# Designing a minibinder against the hydrogenase maturation factor HypA

The target is the hydrogenase maturation factor HypA from Alphaproteobacteria.

Target sequence: MHELTICANLIELLDGERRRRGFRTVKRLRLEIGRFSCLDPEALRFAFEISSRDTFLHAAALEIERPPGRATCLDCGAAVEVESRLDACPHCGGVRLDPTGGDRMRLIEMEVR

Starting design, a 76-residue minibinder: QLFLKGYDSIIFPFPYEFDLETGEPSPENNDYIVALRKKDADDNPDYEDEEKYKVMSEEEFEKALASGELILLENQ

Here is the predicted structure of the unmutated complex.
Amino acid sequence: MHELTICANLIELLDGERRRRGFRTVKRLRLEIGRFSCLDPEALRFAFEISSRDTFLHAAALEIERPPGRATCLDCGAAVEVESRLDACPHCGGVRLDPTGGDRMRLIEMEVR
Amino acid sequence: QLFLKGYDSIIFPFPYEFDLETGEPSPENNDYIVALRKKDADDNPDYEDEEKYKVMSEEEFEKALASGELILLENQ
Repeated sequence: MHELTICANLIELLDGERRRRGFRTVKRLRLEIGRFSCLDPEALRFAFEISSRDTFLHAAALEIERPPGRATCLDCGAAVEVESRLDACPHCGGVRLDPTGGDRMRLIEMEVR
Repeated sequence: QLFLKGYDSIIFPFPYEFDLETGEPSPENNDYIVALRKKDADDNPDYEDEEKYKVMSEEEFEKALASGELILLENQ
């Protein structure tokens, strides 16, 4: 259900910007969903398709980038980037990673007409 | 409808972070770079991105509209 709430808020936010700038349609949205985020990108795509169907966003392409998870390895001290919280440290093979980033969902830009 | 003479779309920066527990968006500070996609961008398949877009700050974009360097074809 978080995906549907996120999509409702996203649509409301974009509708406000549509009224402010006067564009009619959105061709493309670019989002980031970090690799350490609990949000499933495919679940968000599905929720967006349903939520946007009868709105000014019905034809918008949803581009989702996946920034890597960032962590400090507690075994070797290295700052590392990984694809999953379950990955071992790529520097030393240790399993104790202290997350430092890569868990956010962000709207970045929109392409409008 | 917002159409600029010579361009078929506008890319606006619109930086927001979403709180994953509440779903609430919060604005972020970011560079405000506007990109205008040229109507003829697809006429030459060898064009690089720099040739497909005119890039400017949001401040430059607003000034160009006000001065008439960018010509708004429709205003609803």

Every structure and every effect on binding described here is computed, not measured: a structure prediction model built each interface, and its score for that interface decided how the design ranked.

1. Mutant 1 carried three substitutions: glutamine 1 to aspartate, proline 13 to glutamine and glutamate 51 to aspartate. It ranked better than the starting design and became the working design. Position 13 lies at the end of the binder's first strand, which runs alongside the target strand containing Ile108, Met110 and Val112. Proline 13 had only skimmed the target's Ile108 and Glu109, whereas glutamine 13 packed against Glu109 and hydrogen-bonded to it. At the binder's N-terminus, aspartate 1 lost the packing that glutamine 1 had made on the target's Arg24, though it stayed near Arg24 and Arg113. Residue 51 touched nothing on the target in either form. A likely contributor is the polar partner that glutamine offered Glu109, but the three substitutions were not tested apart.

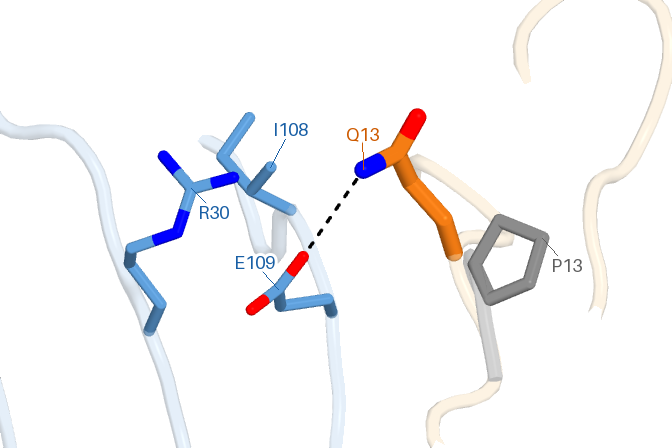
Close-up of proline 13 to glutamine, with the old side chain in gray, the new one in orange and the target's Arg30, Ile108 and Glu109 in blue. The close-ups each come from a single predicted structure, whose polar contacts are dashed; the description keeps to bonds found in a majority of the models.

2. Mutant 2 combined leucine 2 to phenylalanine with asparagine 75 to glutamate. Its score was level with that of the working design, which stayed in place. Leucine 2, in the N-terminal loop, packed on the target's Phe23. Phenylalanine 2 kept that contact and spread onto Gly22 and Arg113. At the other end of the chain, asparagine 75 had sat loosely near the target's Arg24, and glutamate 75 made no steady contact. The larger ring probably found a welcome beside Phe23, yet the extra contact brought no predicted gain.

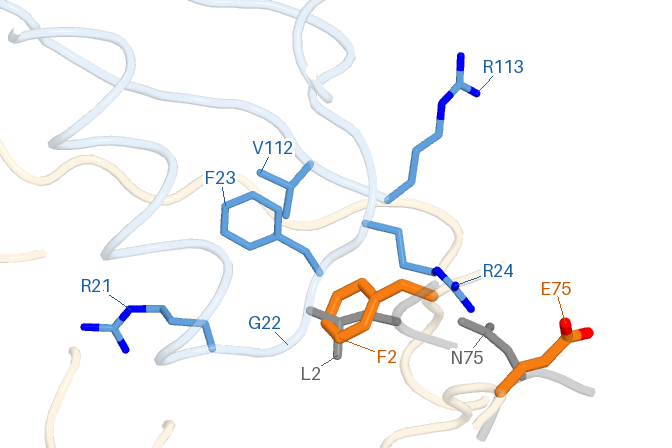
Close-up of leucine 2 to phenylalanine and asparagine 75 to glutamate, with the target's Arg21, Gly22, Phe23, Arg24, Val112 and Arg113.

3. In mutant 3, isoleucine 11 became methionine and phenylalanine 18 became tyrosine. The pair was predicted to diminish binding greatly, so the working design was kept. Phenylalanine 18, on the binder's second strand, nestled among the target's Ile6, Asn9, Leu10 and Met105. Tyrosine 18 held on to the backbone pairing with Met105 and most of the packing, but lost Asn9. On the first strand, isoleucine 11 had packed on Glu109 and Glu111, and methionine 11 reached only Glu109. One plausible reason is that tyrosine brought a polar hydroxyl into a largely greasy pocket, although the change at position 11 may share the blame.

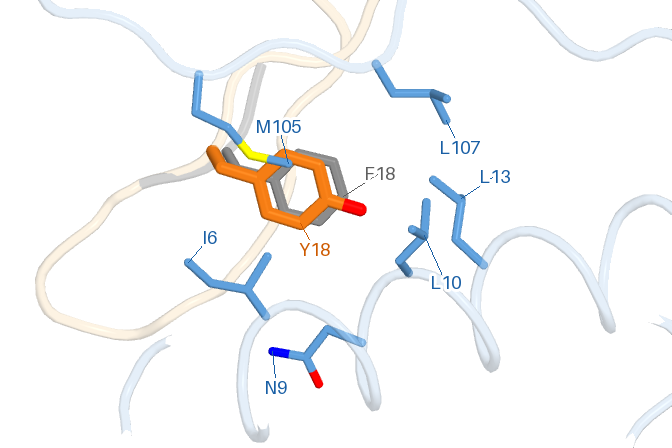
Close-up of phenylalanine 18 to tyrosine, with the target's Ile6, Asn9, Leu10, Leu13, Met105 and Leu107.

4. Mutant 4 paired isoleucine 10 to leucine with threonine 22 to asparagine. It scored below the working design, which was retained. Residue 10 belongs to the first strand, and its backbone pairing with the target's Val112 survived. Leucine 10 even added side-chain packing on Val112. Residue 22, in a loop, hovered near the target's Thr5 and Asn9 before and after. New salt bridges also appeared, from the binder's aspartate 8 to Arg113 and from its arginine 37 to Glu111. On contacts alone this mutant looked richer, so they do not explain its lower rank.

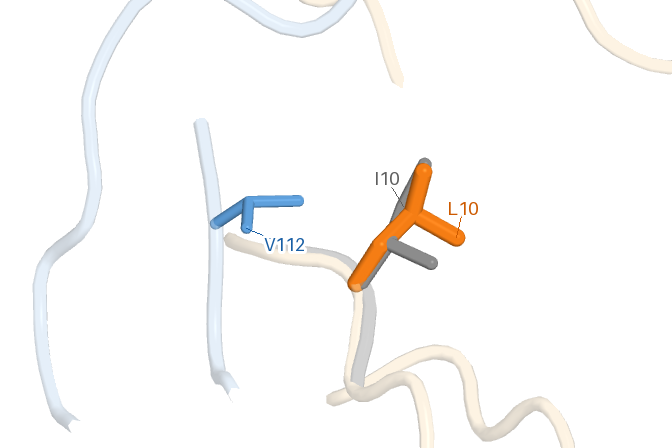
Close-up of isoleucine 10 to leucine, with the target's Val112.

5. Mutant 5 swapped charges: glutamate 17 to arginine and glutamate 21 to lysine. In silico it performed about as well as the working design, and nothing was carried forward. Glutamate 17, on the second strand, had formed a salt bridge with the target's Arg104. Arginine 17 still packed there, but now set like charge against like. Lysine 21 came near the target's His2, where glutamate 21 had made no steady contact. Elsewhere, the binder's arginine 37 gained a salt bridge with Glu111 while also nearing Arg28. The bridge to Arg104 therefore seems to count for little in the score, or its loss was offset elsewhere.

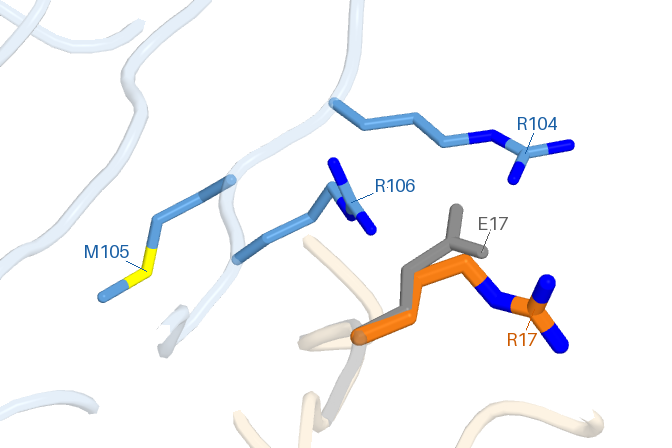
Close-up of glutamate 17 to arginine, with the target's Arg104, Met105 and Arg106.

6. Mutant 6 held phenylalanine 12 to isoleucine and asparagine 75 to arginine. It ranked far worse than the working design, which stood. Phenylalanine 12, in the middle of the first strand, packed on the target's Arg21, Phe23, Met110 and Val112. Isoleucine 12 kept the backbone pairing with Met110 and the packing on Phe23 and Met110, but let go of Arg21 and Val112. Arginine 75 stayed loosely near the target's Arg24, as asparagine had. The likeliest reading is that isoleucine was too small, and lacked the flat aromatic ring, to cover the same patch.

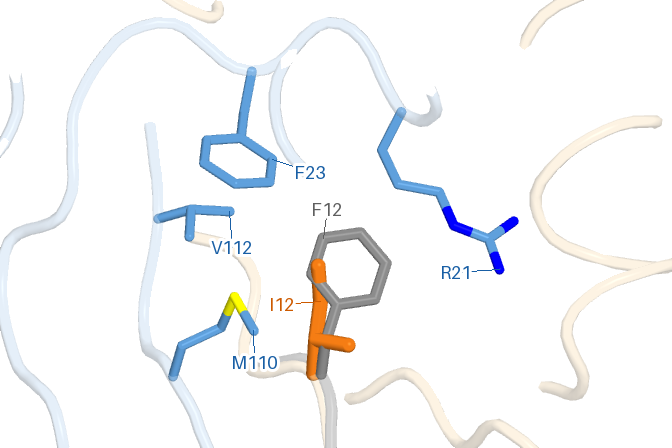
Close-up of phenylalanine 12 to isoleucine, with the target's Arg21, Phe23, Met110 and Val112.

7. Three loop positions changed in mutant 7: proline 15 to valine, glutamate 28 to tryptophan and asparagine 75 to tyrosine. By the score it was inferior to the working design, which remained. Proline 15 had lain lightly near the target's Arg106, Leu107 and Ile108, and valine 15 packed more firmly on Arg106. Glutamate 28 had bridged to Arg104 and Arg106, but tryptophan 28 only grazed Arg106. Tyrosine 75 was no closer to Arg24 than asparagine had been. The binder's glutamate 62 also lost its salt bridge with Arg21. With three substitutions at once, the cause cannot be assigned.

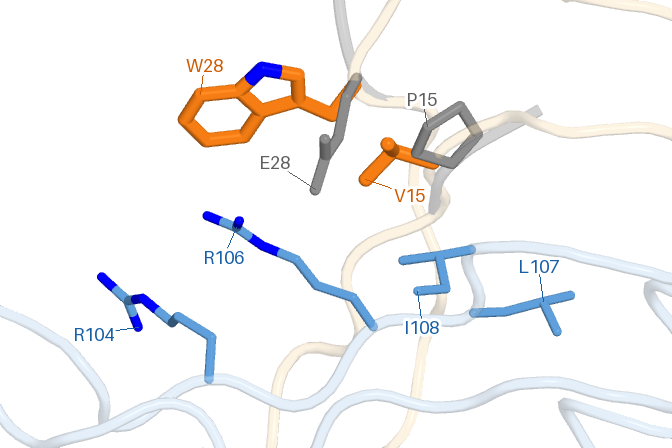
Close-up of proline 15 to valine and glutamate 28 to tryptophan, with the target's Arg104, Arg106, Leu107 and Ile108.

8. Mutant 8 contained serine 9 to threonine, glutamine 13 to histidine and lysine 52 to asparagine. It underperformed the working design in silico and was set aside. Serine 9, at the start of the first strand, both packed on the target's Glu111 and hydrogen-bonded to it. Threonine 9 kept only the packing. Histidine 13 lost glutamine's hydrogen bond to Glu109 and merely came near Arg30, Ile108 and Glu109. Residue 52 had no steady target contact either way. Losing polar partners for two target glutamates probably hurt, though the share of each position is unknown.

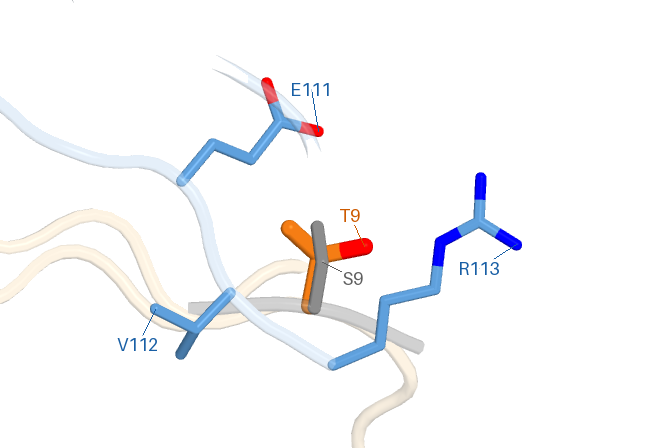
Close-up of serine 9 to threonine, with the target's Glu111, Val112 and Arg113.

9. Mutant 9 brought together glutamine 13 to aspartate, phenylalanine 14 to aspartate and proline 25 to tyrosine. It was predicted to diminish binding severely, and the working design stayed. Before the change, glutamine 13 hydrogen-bonded to the target's Glu109, phenylalanine 14 packed on Arg21, and proline 25 packed on Leu13. Afterward, the model could not place these residues with confidence, so there are no new contacts worth interpreting. Putting two negative charges side by side near Glu109 may well have been unfavorable, but tyrosine 25 cannot be cleared.

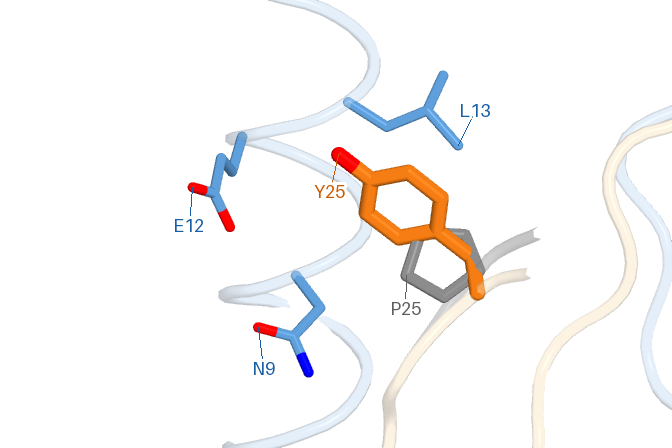
Close-up of proline 25 to tyrosine, with the target's Asn9, Glu12 and Leu13.

10. The substitutions in mutant 10 were leucine 20 to lysine, glycine 23 to aspartate and glutamate 62 to aspartate. This mutant and the working design were nearly tied, so no change was adopted. Leucine 20, in a loop, had packed on the target's Met105. Lysine 20 turned to Asp103, forming a salt bridge, and packed on Arg104, with like charges from Arg85 and Arg104 close by. Aspartate 23 gained a hydrogen bond to His2 and packing on His2, Thr5 and Ile6, while its backbone kept hydrogen-bonding to Asn9. Aspartate 62 preserved the salt bridge with Arg21. Gains and losses may simply have balanced.

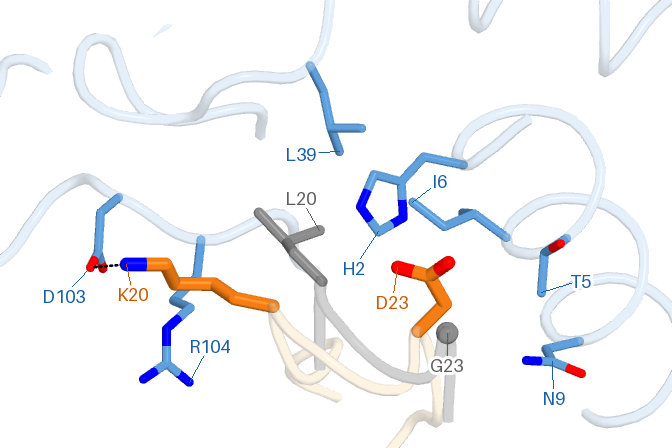
Close-up of leucine 20 to lysine and glycine 23 to aspartate, with the target's His2, Thr5, Ile6, Asn9, Leu39, Asp103 and Arg104.

11. In mutant 11, glutamate 17 became aspartate, leucine 20 became methionine and glutamate 28 became serine. The score barely distinguished it from the working design, which was kept. Aspartate 17 moved its salt bridge from the target's Arg104 to Arg106. Methionine 20 packed on Leu39 and Arg104 instead of Met105. Serine 28 gave up both of glutamate's salt bridges, to Arg104 and Arg106, and only brushed Arg106, while the binder's asparagine 30 gained a hydrogen bond to that same arginine. This rim of the target seems tolerant, perhaps because several polar or acidic residues can serve its arginines.

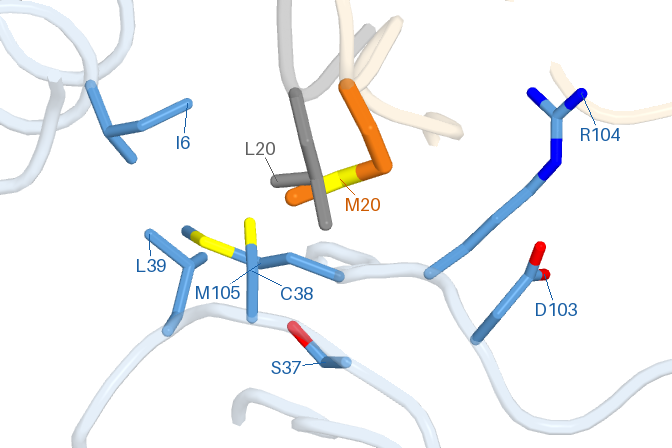
Close-up of leucine 20 to methionine, with the target's Ile6, Ser37, Cys38, Leu39, Asp103, Arg104 and Met105.

12. Mutant 12 changed two loop residues, threonine 22 to valine and asparagine 30 to glutamine. It ranked far worse than the working design and was not carried forward. Threonine 22 had hovered near the target's Thr5 and Asn9, and valine 22 stayed near Asn9 alone. Asparagine 30 had been close to Arg106, but glutamine 30 made no steady contact. These were slight contacts to begin with, and the binder's phenylalanine 14 even gained packing on Met110 as it lost Arg21. The contacts do not account for so large a drop.

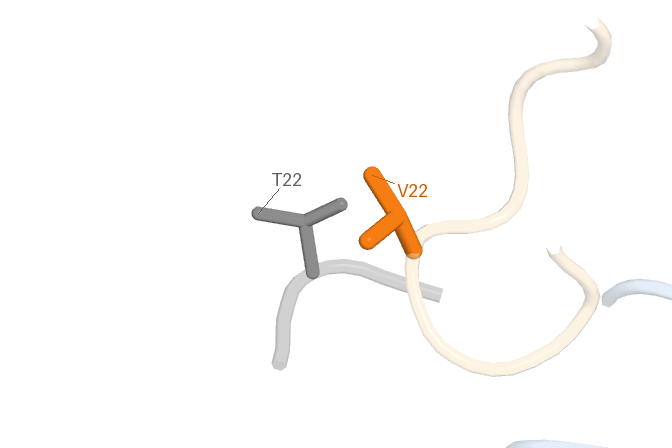
Close-up of threonine 22 to valine, with the old binder laid onto the new pose and no target residue near enough to be drawn.

13. Mutant 13 joined leucine 2 to isoleucine, isoleucine 11 to lysine and glutamate 21 to leucine. It scored below the working design, which held its place. Isoleucine 2 still packed on the target's Phe23 and added Gly22. Lysine 11 kept its packing on Glu111 but lost Glu109, and its positive charge came close to Arg28. Leucine 21 approached His2 without settling on it. The binder's glutamate 62 also lost its salt bridge with Arg21. Repulsion between lysine 11 and Arg28 is a reasonable suspect, though not an isolated one.

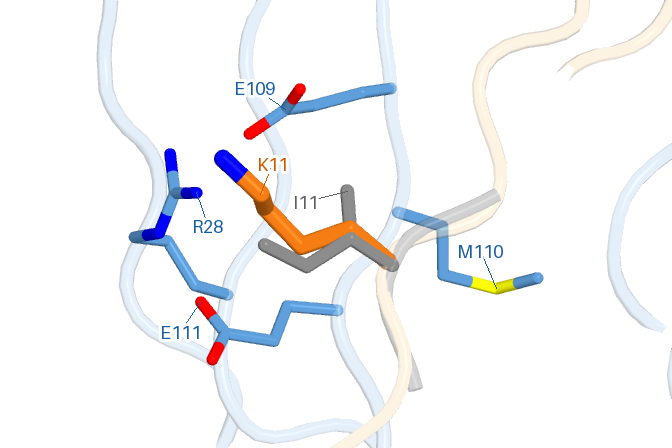
Close-up of isoleucine 11 to lysine, with the target's Arg28, Glu109, Met110 and Glu111.

14. Mutant 14 had tyrosine 16 to glutamate and glutamate 28 to asparagine. The prediction was a large loss of binding, and the working design was retained. Tyrosine 16, on the second strand, packed on the target's Leu13 and Leu107, hydrogen-bonded to Glu17 and paired its backbone with Leu107. With glutamate 16 the whole binder shifted. That residue now packed on Arg106, and its backbone hydrogen-bonded to Arg104 and Arg106. Asparagine 28 lost both salt bridges to those arginines. A charged side chain probably could not replace an aromatic one against two leucines.

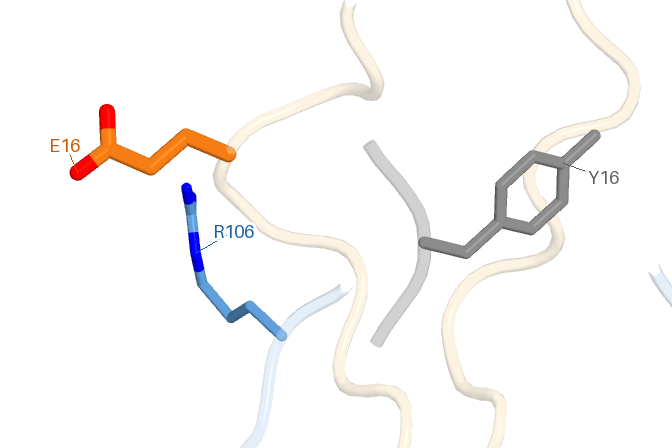
Close-up of tyrosine 16 to glutamate, with the old binder laid onto the new pose and the target's Arg106.

15. Mutant 15 consisted of proline 15 to valine and asparagine 75 to glutamine. It ranked worse than the working design, so neither substitution was kept. Valine 15 again packed on the target's Arg106, where proline had only come near, and glutamine 75 lost asparagine's loose approach to Arg24. As in mutant 7, phenylalanine 14 traded Arg21 for Leu107 and Met110, and glutamate 62 lost its bridge to Arg21. Valine 15 is common to both mutants, and its lack of proline's rigid ring may have let this loop resettle.

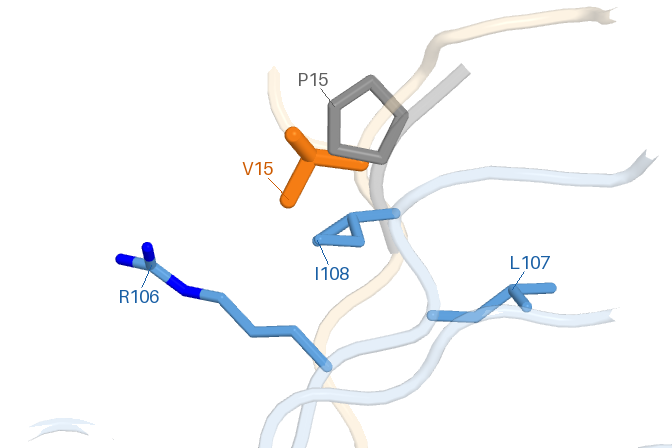
Close-up of proline 15 to valine, with the target's Arg106, Leu107 and Ile108.

16. Mutant 16 altered neighbors, phenylalanine 14 to tyrosine and proline 15 to isoleucine. It fell far below the working design in silico, and the latter stayed. Phenylalanine 14 had packed on the target's Arg21. Tyrosine 14 lost that packing, although its backbone paired with Ile108. Isoleucine 15 remained near Leu107 and Ile108 but no longer near Arg106. Since valine at position 15 came with a smaller drop, tyrosine 14 may have added to the damage, but the two changes were never separated.

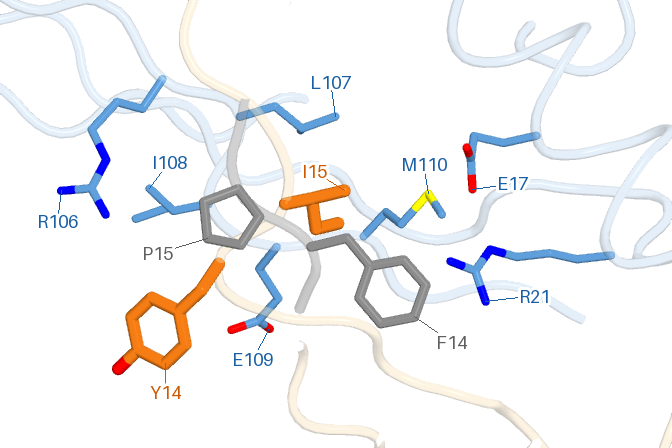
Close-up of phenylalanine 14 to tyrosine and proline 15 to isoleucine, with the target's Glu17, Arg21, Arg106, Leu107, Ile108, Glu109 and Met110.

17. Mutant 17 included glutamine 13 to glutamate, proline 25 to methionine and glutamate 28 to aspartate. By the score it was inferior to the working design, which went on unchanged. Glutamate 13 still packed on the target's Glu109 but replaced a hydrogen bond with a clash of like charges. Methionine 25 reached further than proline, touching Leu10 and Leu107 as well as Leu13. Aspartate 28 kept the salt bridges with Arg104 and Arg106. The repulsion at Glu109 offers the simplest explanation, since the other two positions kept or widened their contacts.

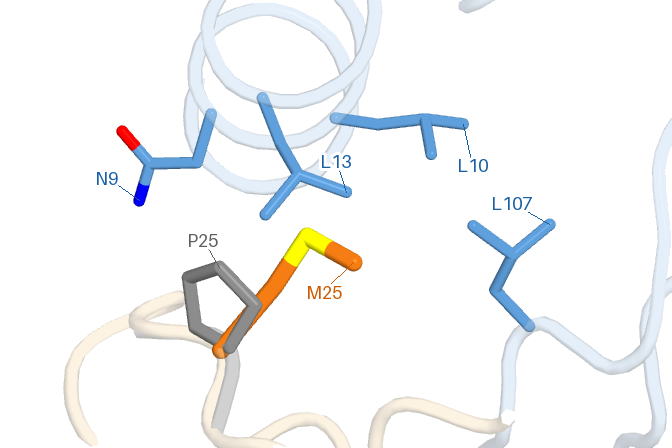
Close-up of proline 25 to methionine, with the target's Asn9, Leu10, Leu13 and Leu107.

18. Mutant 18 introduced phenylalanine 3 to arginine and isoleucine 71 to glutamate. It outperformed the working design in silico and replaced it. Neither original side chain had a steady contact with the target. Arginine 3 came only loosely near Arg113, and glutamate 71 touched nothing. Nearby, however, aspartate 1 now packed on the target's Arg24, while leucine 2 packed on Arg21 and paired its backbone with Gly22. Why these contacts appeared is unclear, but replacing two greasy residues with charged ones cost no packing on the target.

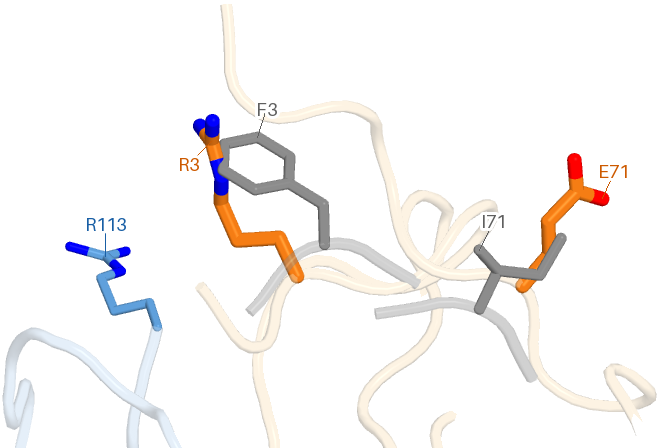
Close-up of phenylalanine 3 to arginine and isoleucine 71 to glutamate, with the target's Arg113.

The best design overall was mutant 18, which differs from the starting design at positions 1, 3, 13, 51 and 71: DLRLKGYDSIIFQFPYEFDLETGEPSPENNDYIVALRKKDADDNPDYEDEDKYKVMSEEEFEKALASGELELLENQ

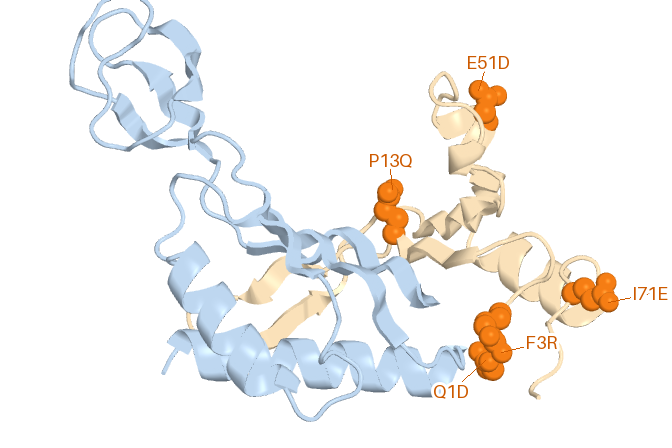
The whole final complex, with the target in pale blue, the binder in pale orange and the side chains that differ from the start as orange spheres.

What does this target want from a binder? The predictions favor a strand laid along the target's Ile108 to Val112, with aromatic side chains on the greasy surface beside it. Phenylalanine 12 covers Arg21, Phe23, Met110 and Val112; tyrosine 16 covers Leu13 and Leu107; phenylalanine 18 fills the pocket around Ile6, Leu10 and Met105. Mutants with a smaller, charged or more polar residue at these respective positions fell far behind, though each carried another change. Phenylalanine 14 looks similarly demanding, with the same doubt.

Along the strand, the target's Glu109 and Glu111 appear to suit small or neutral polar partners, such as glutamine 13 and serine 9. Acidic residues at position 13 are best avoided, and so, probably, is a lysine at 11, close to Arg28. Isoleucine remains the favored choice at 10 and 11, and proline at 15, where both branched replacements came with losses. Proline 25 and threonine 22 are also safer left alone, although the evidence there is mixed with other changes.

The arginine-rich rim is more forgiving. Positions 17 and 20 accepted quite different side chains with little predicted effect, and glutamate 28 could become serine in a mutant that held level. Salt bridges to Arg104 and Arg106 therefore look helpful at most, and no substitute for the aromatic core. Finally, charged residues at positions 3 and 71, away from firm target contact, came with a predicted gain as a pair.